Substitutions in a minibinder against a Microbacteriaceae DUF2255 family protein

The binder covered a mixed surface on this DUF2255 family protein: an aromatic patch of tryptophans and tyrosines, an exposed stretch of strand, and a rim of charged and polar side chains. All effects on binding were estimated from computed structures, and none was tested experimentally.

Target sequence: MTTWSQSQLTTLHDVQEIRITPADESSPGRLIWVLETGGRVFVRSWKGPDKAWYRDTLACGGAHVSGQDIEIEADVTAVRSTDADDAVDAEFLRKYGDPYAIEMTQSPARETTLELLPLDSRL

Starting binder, 68 residues: MELTEEQEEELKKMAYYIVNVIGDGDDEELYDKVYQKAYDIGKDYVYEGKKLDLDKLKKLAEEFLAQQ

Backbone model:
Amino acid sequence: MTTWSQSQLTTLHDVQEIRITPADESSPGRLIWVLETGGRVFVRSWKGPDKAWYRDTLACGGAHVSGQDIEIEADVTAVRSTDADDAVDAEFLRKYGDPYAIEMTQSPARETTLELLPLDSRL
Amino acid sequence: MELTEEQEEELKKMAYYIVNVIGDGDDEELYDKVYQKAYDIGKDYVYEGKKLDLDKLKKLAEEFLAQQ
């Protein structure tokens, strides 16, 4: 079992975007928004669950996450908790704000919450 | 030409918004091209001292997409 390091949490809290690539490398991945809140890391799919990057990462259960000062393998799981989704909504609105963030807090994006968990927590 | 960190962050948020609003299918290379085009258009606005006009930026990015 691994958890995010504080350095990783700080980076993921602050970075504007990451590239998320299915662990099986079935596609070249996509630049997306990322959130850290409460020591947990989340992403959503703007246009909903039918996007290839979303389906492929969830189907294989893993992703490569790359961005400024981060290169890591992560487990991917779907999250379907009202409490988690409300916290994720609040963080999207804080981090990305008006006029950009509101659709990420509504259907279909709100129903697509994935949690990322690091496979290899190097300290 | 020099962007502040705040301007860079705003342009990235705008570019992500634009590419997702106008749509892309599942073509990740096209997604990246449209993202970059929206970013570059917005950067021109910043250098000219203009506020970002999302409706106009969306239309210009849509025109770019239609030519691909």

The binder's first helix lay across target Trp33, Trp46, Tyr96 and Tyr100. The following loop met target Lys51 and Ala52, the second helix faced target Arg19, Arg30 and Leu31, and the third reached target Pro99 and Tyr100. Each variant was made from, and compared with, the reference, meaning the best design so far. All substitutions were in the binder.

1. Glu10Lys with Tyr16Leu, both in the first helix, left the prediction essentially unchanged. Lysine lost the hydrogen bond to target Tyr100, while leucine kept target Ile32 and Trp33 and traded Trp46 for Leu31. Either both changes were tolerated or they offset each other. The starting design remained the reference.

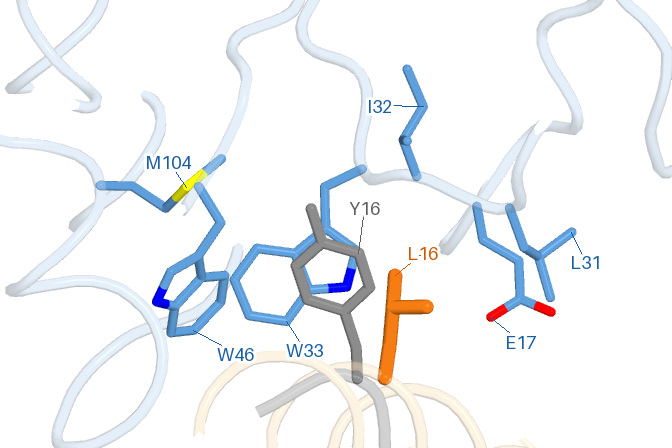
Tyr16Leu near target Leu31, Ile32, Trp33 and Trp46, with the old side chain gray, the new one orange and target residues blue. Each close-up shows one of several predicted models, with close polar atoms joined by dashes; the text goes by what most predictions agree on, which may be fewer bonds.

2. Glu10Val, Tyr16Trp, Glu28Tyr and Tyr31Met came out far behind in the prediction. The new aromatics hydrogen-bonded to the target backbone, but Val10 left target Tyr100, Tyr28 could not keep the salt bridge to target Arg30, and Met31 only grazed that arginine. The losses apparently outweighed the added bonds.

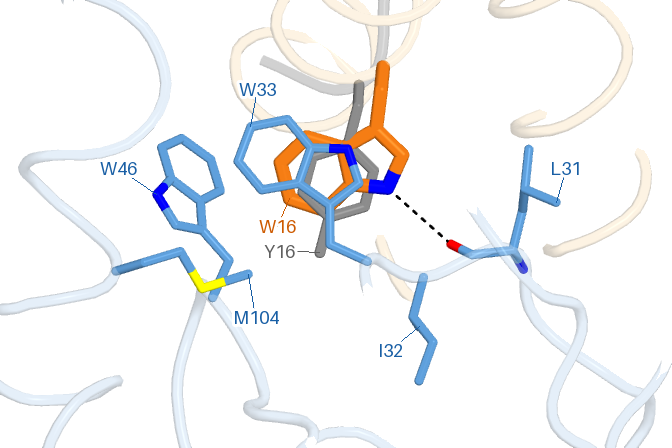
Tyr16Trp beside target Leu31, Trp33, Trp46 and Met104.

3. Met14Gly, Asn20Asp, Tyr35Asn and Leu52Phe greatly underperformed in silico, yielding no reliable complex. Met14, Asn20 and Tyr35 had rested on target Tyr100, Trp46 and Glu17, respectively. Glycine removes a side chain and tends to destabilize helices, a plausible cause, though no substitution could be singled out.

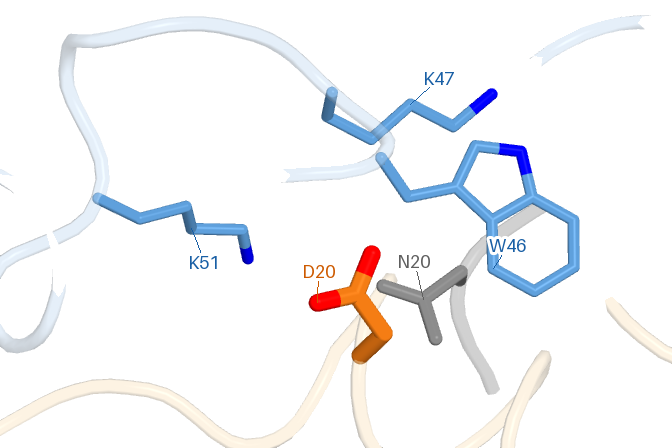
Asn20Asp near target Trp46, Lys47 and Lys51.

4. With Asn20Ser and Tyr35Gln, the modelled interaction got much weaker. Ser20 still touched target Trp46, but the backbone hydrogen bond to target Lys47 disappeared. In the second helix, Gln35 lost both the packing and the hydrogen bond with target Glu17, suggesting that polarity alone could not replace the tyrosine's reach.

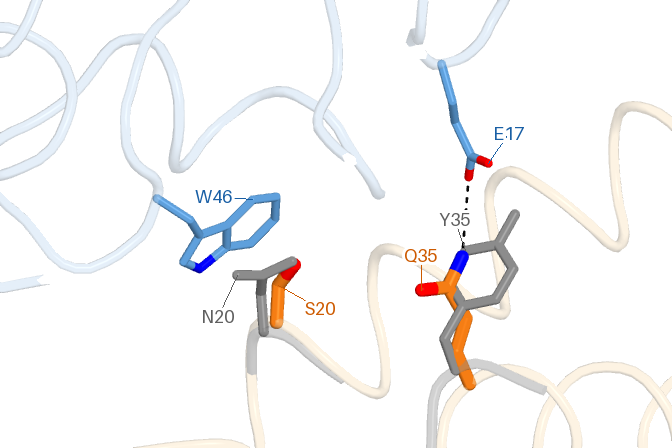
Asn20Ser and Tyr35Gln with target Trp46 and Glu17.

5. Val21Pro, Asp26Asn, Tyr31Gln and Tyr35Gln were expected to reduce affinity sharply, and the binder found no dependable placement. Proline may have disrupted the end of the first helix. The variant also removed a negative charge beside target Lys51 and the rings that had covered target Arg30, Leu31 and Glu17.

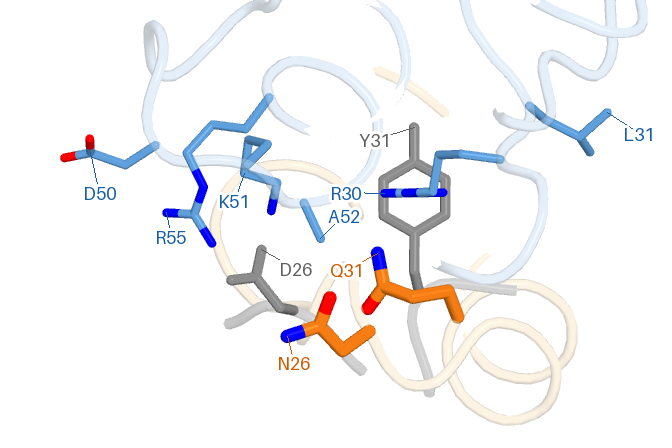
Asp26Asn and Tyr31Gln near target Arg30, Leu31, Lys51 and Ala52.

6. Ala15Ser with Tyr16Met came out ahead in the prediction. Met16 gave up target Trp46 but lay against target Glu17, Leu31, Ile32 and Trp33, and binder Glu9 gained a backbone hydrogen bond with target Gln16. A flexible nonpolar chain may have fitted this spot better than a rigid ring. Position 15 made no lasting contact as either residue, although an indirect contribution remained possible. This became the reference.

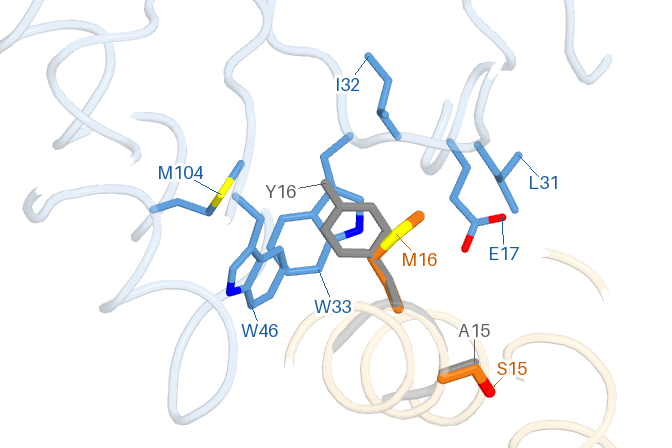
Tyr16Met and Ala15Ser, with target Glu17, Leu31, Ile32 and Trp33.

7. Met16Leu, Tyr17Val, Glu28Gln and Asp32Gln underperformed by a wide margin in silico. Leu16 no longer reached target Ile32 or Trp33, although Val17 stayed on the aromatic patch. Neutralizing the two second-helix acids removed salt bridges to target Arg30 and Arg19, leaving a hydrogen bond to Arg30. Lost packing and lost charge pairing could both have mattered.

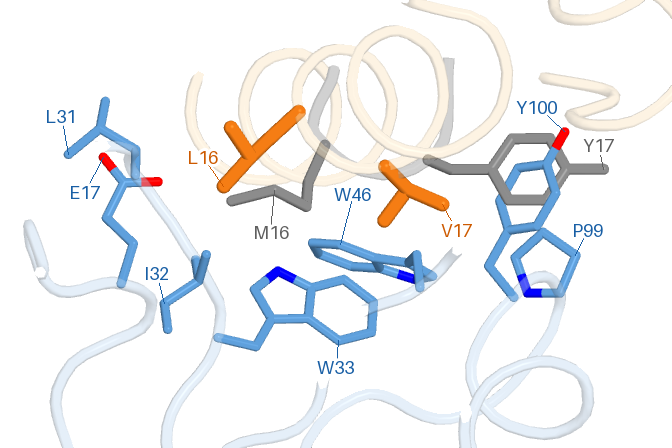
Met16Leu and Tyr17Val among target Leu31, Trp33, Trp46 and Tyr100.

8. Lys13Trp and Tyr31Gln made the modelled interaction much weaker. Trp13 kept target Tyr96 and Tyr100 and added Gln16. Gln31 preserved the hydrogen bond to the target Leu31 backbone but stopped packing on target Arg30, and binder Asp26 lost its bond to target Ala52. Keeping the polar bond at position 31 was not enough to rescue this pair.

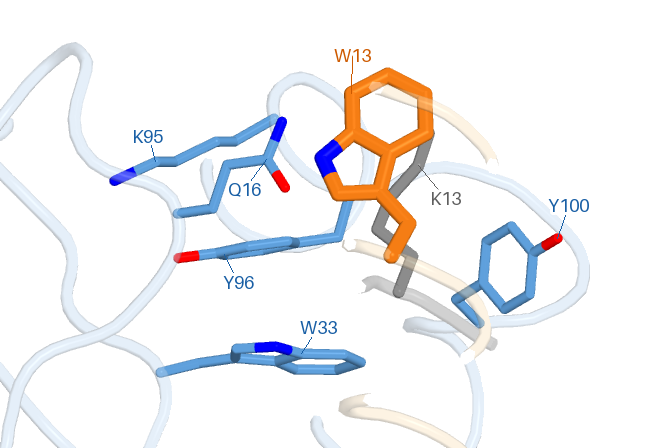
Lys13Trp near target Gln16, Tyr96 and Tyr100.

9. Glu10Leu plus Asn20His was expected to reduce affinity. Leucine still packed against target Tyr100 but could not hydrogen-bond to it, and histidine stayed on target Trp46. Packing on target Ala52 and Leu31 slipped elsewhere. Since the first variant had lost the Tyr100 bond without a net penalty, that loss alone was an uncertain explanation.

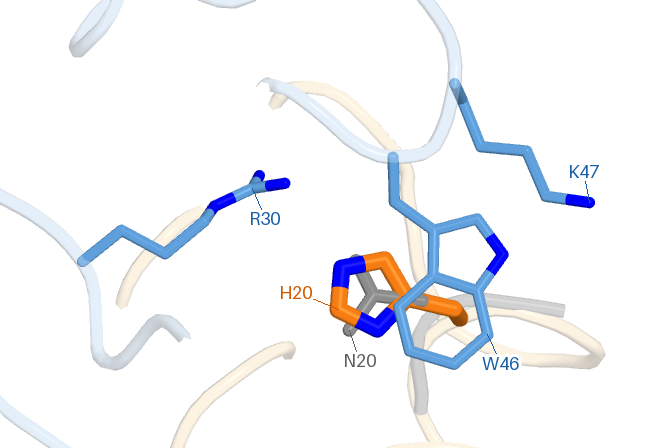
Asn20His beside target Arg30, Trp46 and Lys47.

10. Met14Phe and Leu54Val came out behind in the prediction. Phe14 rested on target Tyr100 as methionine had, whereas Val54, in the third helix, lost target Pro99 and Tyr100. Valine was probably too short to bridge the gap, though the phenylalanine may also have contributed.

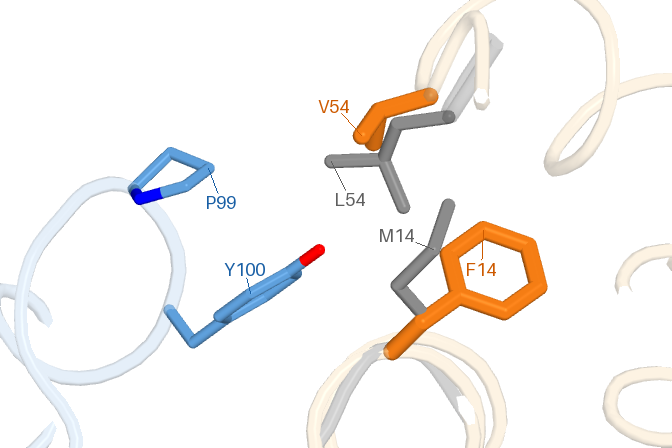
Leu54Val and Met14Phe near target Pro99 and Tyr100.

11. For Tyr17Phe with Glu28Lys, the modelled interaction weakened greatly. Phe17 retained the packing on target Trp46 and Tyr100. Lys28, however, lost the salt bridge to target Arg30 and brought a positive charge close to target Arg19, making repulsion the likeliest explanation.

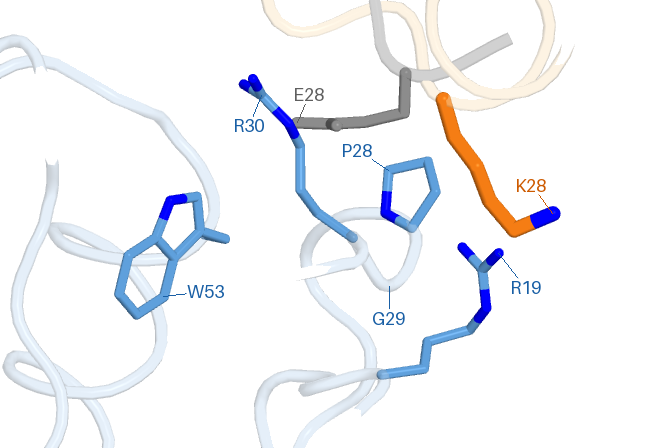
Glu28Lys among target Arg19, Pro28, Gly29 and Arg30.

12. Glu10Gln, Lys12Met, Tyr17Val and Leu54Tyr underperformed in silico. Met12 kept the lysine's contacts with target Gln16 and Glu17, and Val17 stayed on the aromatic patch. Both Gln10 and Tyr54 came away from target Tyr100, which plausibly accounted for the decline. At position 54, a larger residue had now lost contact just as a smaller one had.

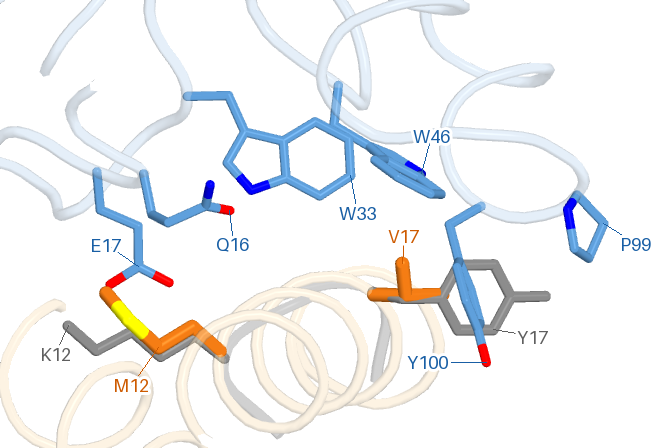
Tyr17Val and Lys12Met with target Gln16, Glu17, Trp46 and Tyr100.

13. Met14Tyr together with Tyr31Asn was expected to lower affinity. Tyr14 maintained contact with target Tyr100, but the short Asn31 scarcely reached target Arg30 and lost target Leu31. The missing ring at position 31 seemed the more likely cause.

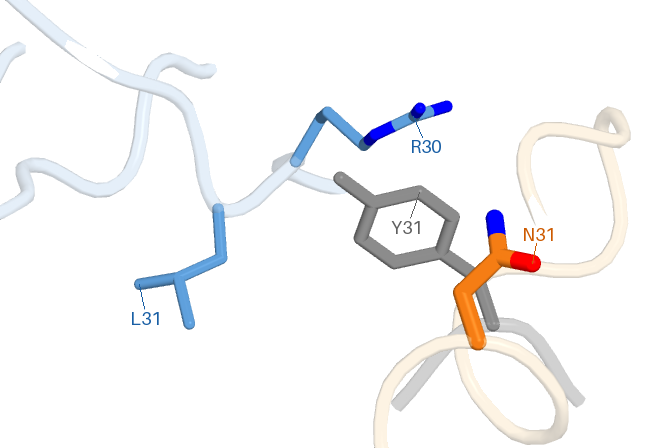
Tyr31Asn beside target Arg30 and Leu31.

14. Lys12Met, Lys13Arg, Glu28Val and Tyr31Phe outperformed the reference in silico. Met12 kept target Gln16 and Glu17, while Arg13 added a hydrogen bond to Gln16 and stayed on target Tyr96 and Tyr100. Val28 lost the salt bridge but packed along target Pro28, Gly29 and Arg30. Phe31 also held Arg30, without the bond to target Leu31. Binder residues 20, 23 and 24 gained backbone hydrogen bonds with target Lys47 or Lys51. Credit could not be divided, but the two lost polar interactions were evidently dispensable in this combination. All four substitutions carried forward into the new reference.

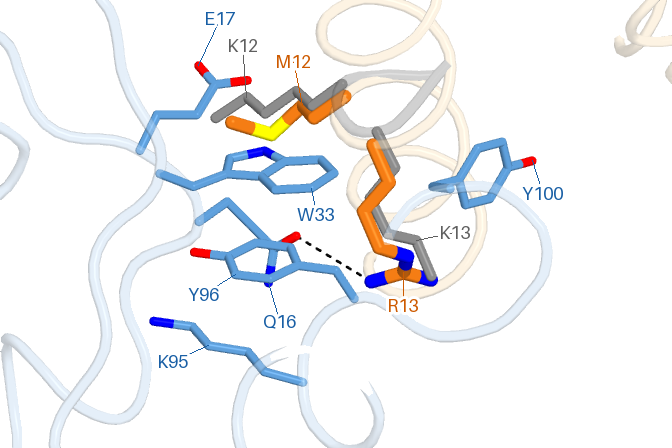
Lys13Arg and Lys12Met near target Gln16, Glu17, Tyr96 and Tyr100.

15. Glu10Gln, Met14Gly, Tyr17Asn and Phe31Ala fell far behind in the prediction, with no trustworthy binding arrangement. The first three altered side chains surrounding target Tyr100, and alanine removed the ring against target Arg30. So much lost nonpolar surface probably left too little to hold the binder in place.

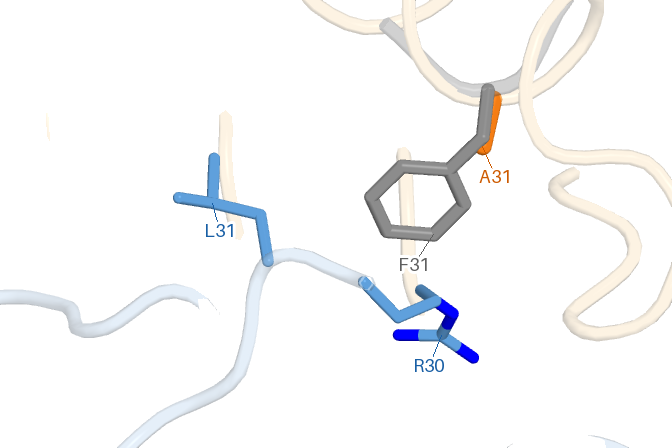
Phe31Ala near target Arg30 and Leu31, with the variant laid onto the reference's pose.

16. Glu10Gln, Asp26Tyr, Phe31Tyr and Asp32Glu were expected to cut affinity severely, and no convincing complex emerged. Asp26 had formed a salt bridge with target Lys51 and a hydrogen bond to the target Ala52 backbone, a role poorly suited to bulky, neutral tyrosine. The other changes were conservative, though lengthening Asp32 might have disturbed its pairing with target Arg19.

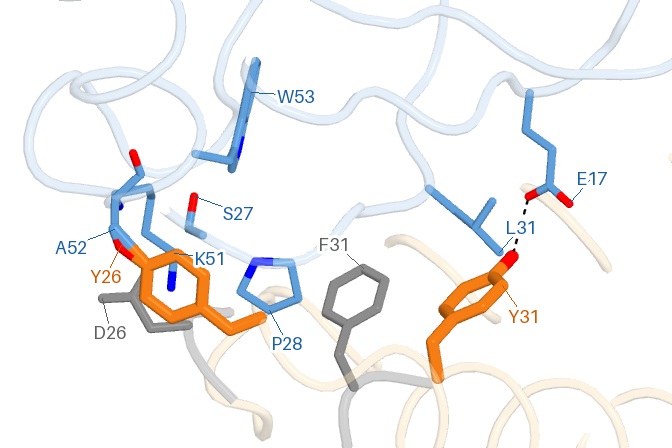
Asp26Tyr and Phe31Tyr with target Leu31, Lys51 and Ala52.

17. Glu10Asn, Asn20Ile, Ile22Arg and Phe31Arg underperformed badly in silico, leaving the binder's position unresolved. Isoleucine could not reproduce the hydrogen bond from Asn20 to target Arg30, and Arg31 would have faced that same positive charge. Ile22 had made no regular target contact, so its replacement may have affected the fold instead.

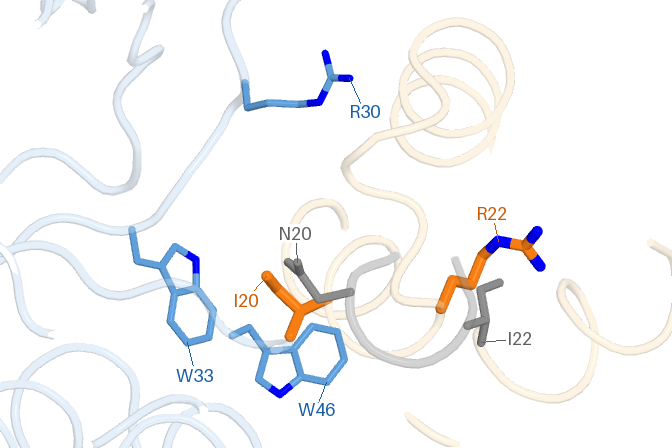
Asn20Ile and Ile22Arg near target Arg30, Trp33 and Trp46.

18. The combination of Glu9Thr, Met12Gln, Val28Met and Phe31Thr made the modelled interaction far weaker. Thr9 only brushed target Gln16, Gln12 lost target Glu17, and Met28 shifted from target Arg30 toward Arg19. Thr31 still touched Arg30, but with a much smaller side chain. Backbone bonds to target Lys47 also vanished, suggesting loosening across the interface despite some new contacts.

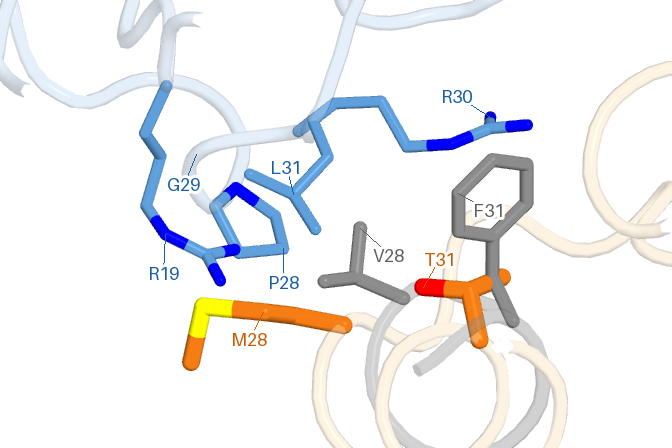
Val28Met and Phe31Thr near target Arg19, Pro28, Gly29 and Arg30.

19. Glu9Met, Arg13Ala, Asn20Tyr and Asp24Arg came out far behind in the prediction and gave no credible docked structure. Alanine removed the long side chain spanning target Gln16, Tyr96 and Tyr100. Tyr20 may have crowded target Trp46, while Arg24 put a positive charge in the loop facing target Lys47 and Lys51.

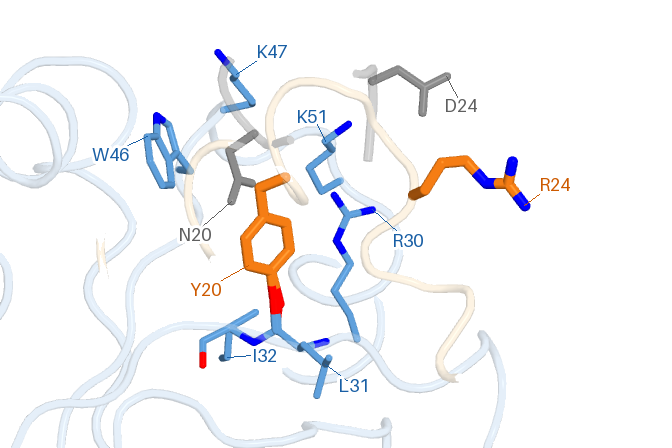
Asn20Tyr and Asp24Arg near target Arg30, Trp46, Lys47 and Lys51.

The best design overall was variant 14, carrying Lys12Met, Lys13Arg, Ala15Ser, Tyr16Met, Glu28Val and Tyr31Phe. It came out far ahead of the starting design in the prediction, with a confidently modelled interface.

Final sequence: MELTEEQEEELMRMSMYIVNVIGDGDDVELFDKVYQKAYDIGKDYVYEGKKLDLDKLKKLAEEFLAQQ

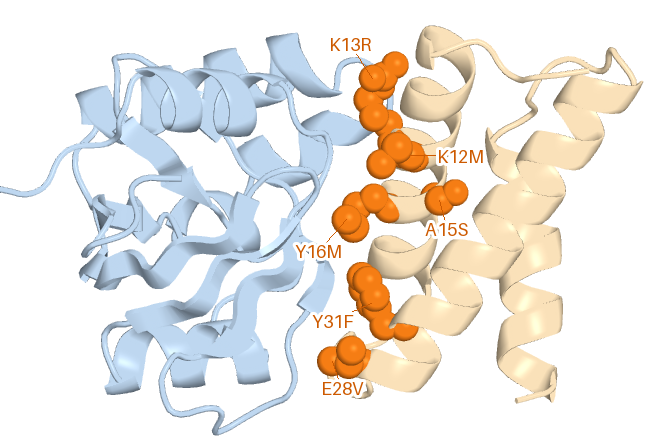
The final complex, with the target pale blue, the binder pale orange and side chains that differ from the start as orange spheres.

For this target, the predictions favored broad side-chain packing edged with polar contacts, although substitutions were always tested in groups. On the binder's first helix, that meant flexible Met16 against target Leu31, Ile32 and Trp33, Met12 beside target Gln16 and Glu17, and long Arg13 reaching Gln16 and the target tyrosines. Binder Glu10, Met14, Tyr17 and Leu54 surrounded target Tyr100, and compact, polar Asn20 sat on target Trp46.

Along the binder's loop and second helix, the predictions favored acidic Asp26 and Asp32 opposite target Lys51 and Arg19, small nonpolar Val28 and aromatic Phe31 against target Arg30, and Tyr35 reaching target Glu17. They argued against positive charge near the target's arginines and lysines, giving up the rings at positions 31 and 35, resizing Leu54, and placing glycine or proline in the first helix.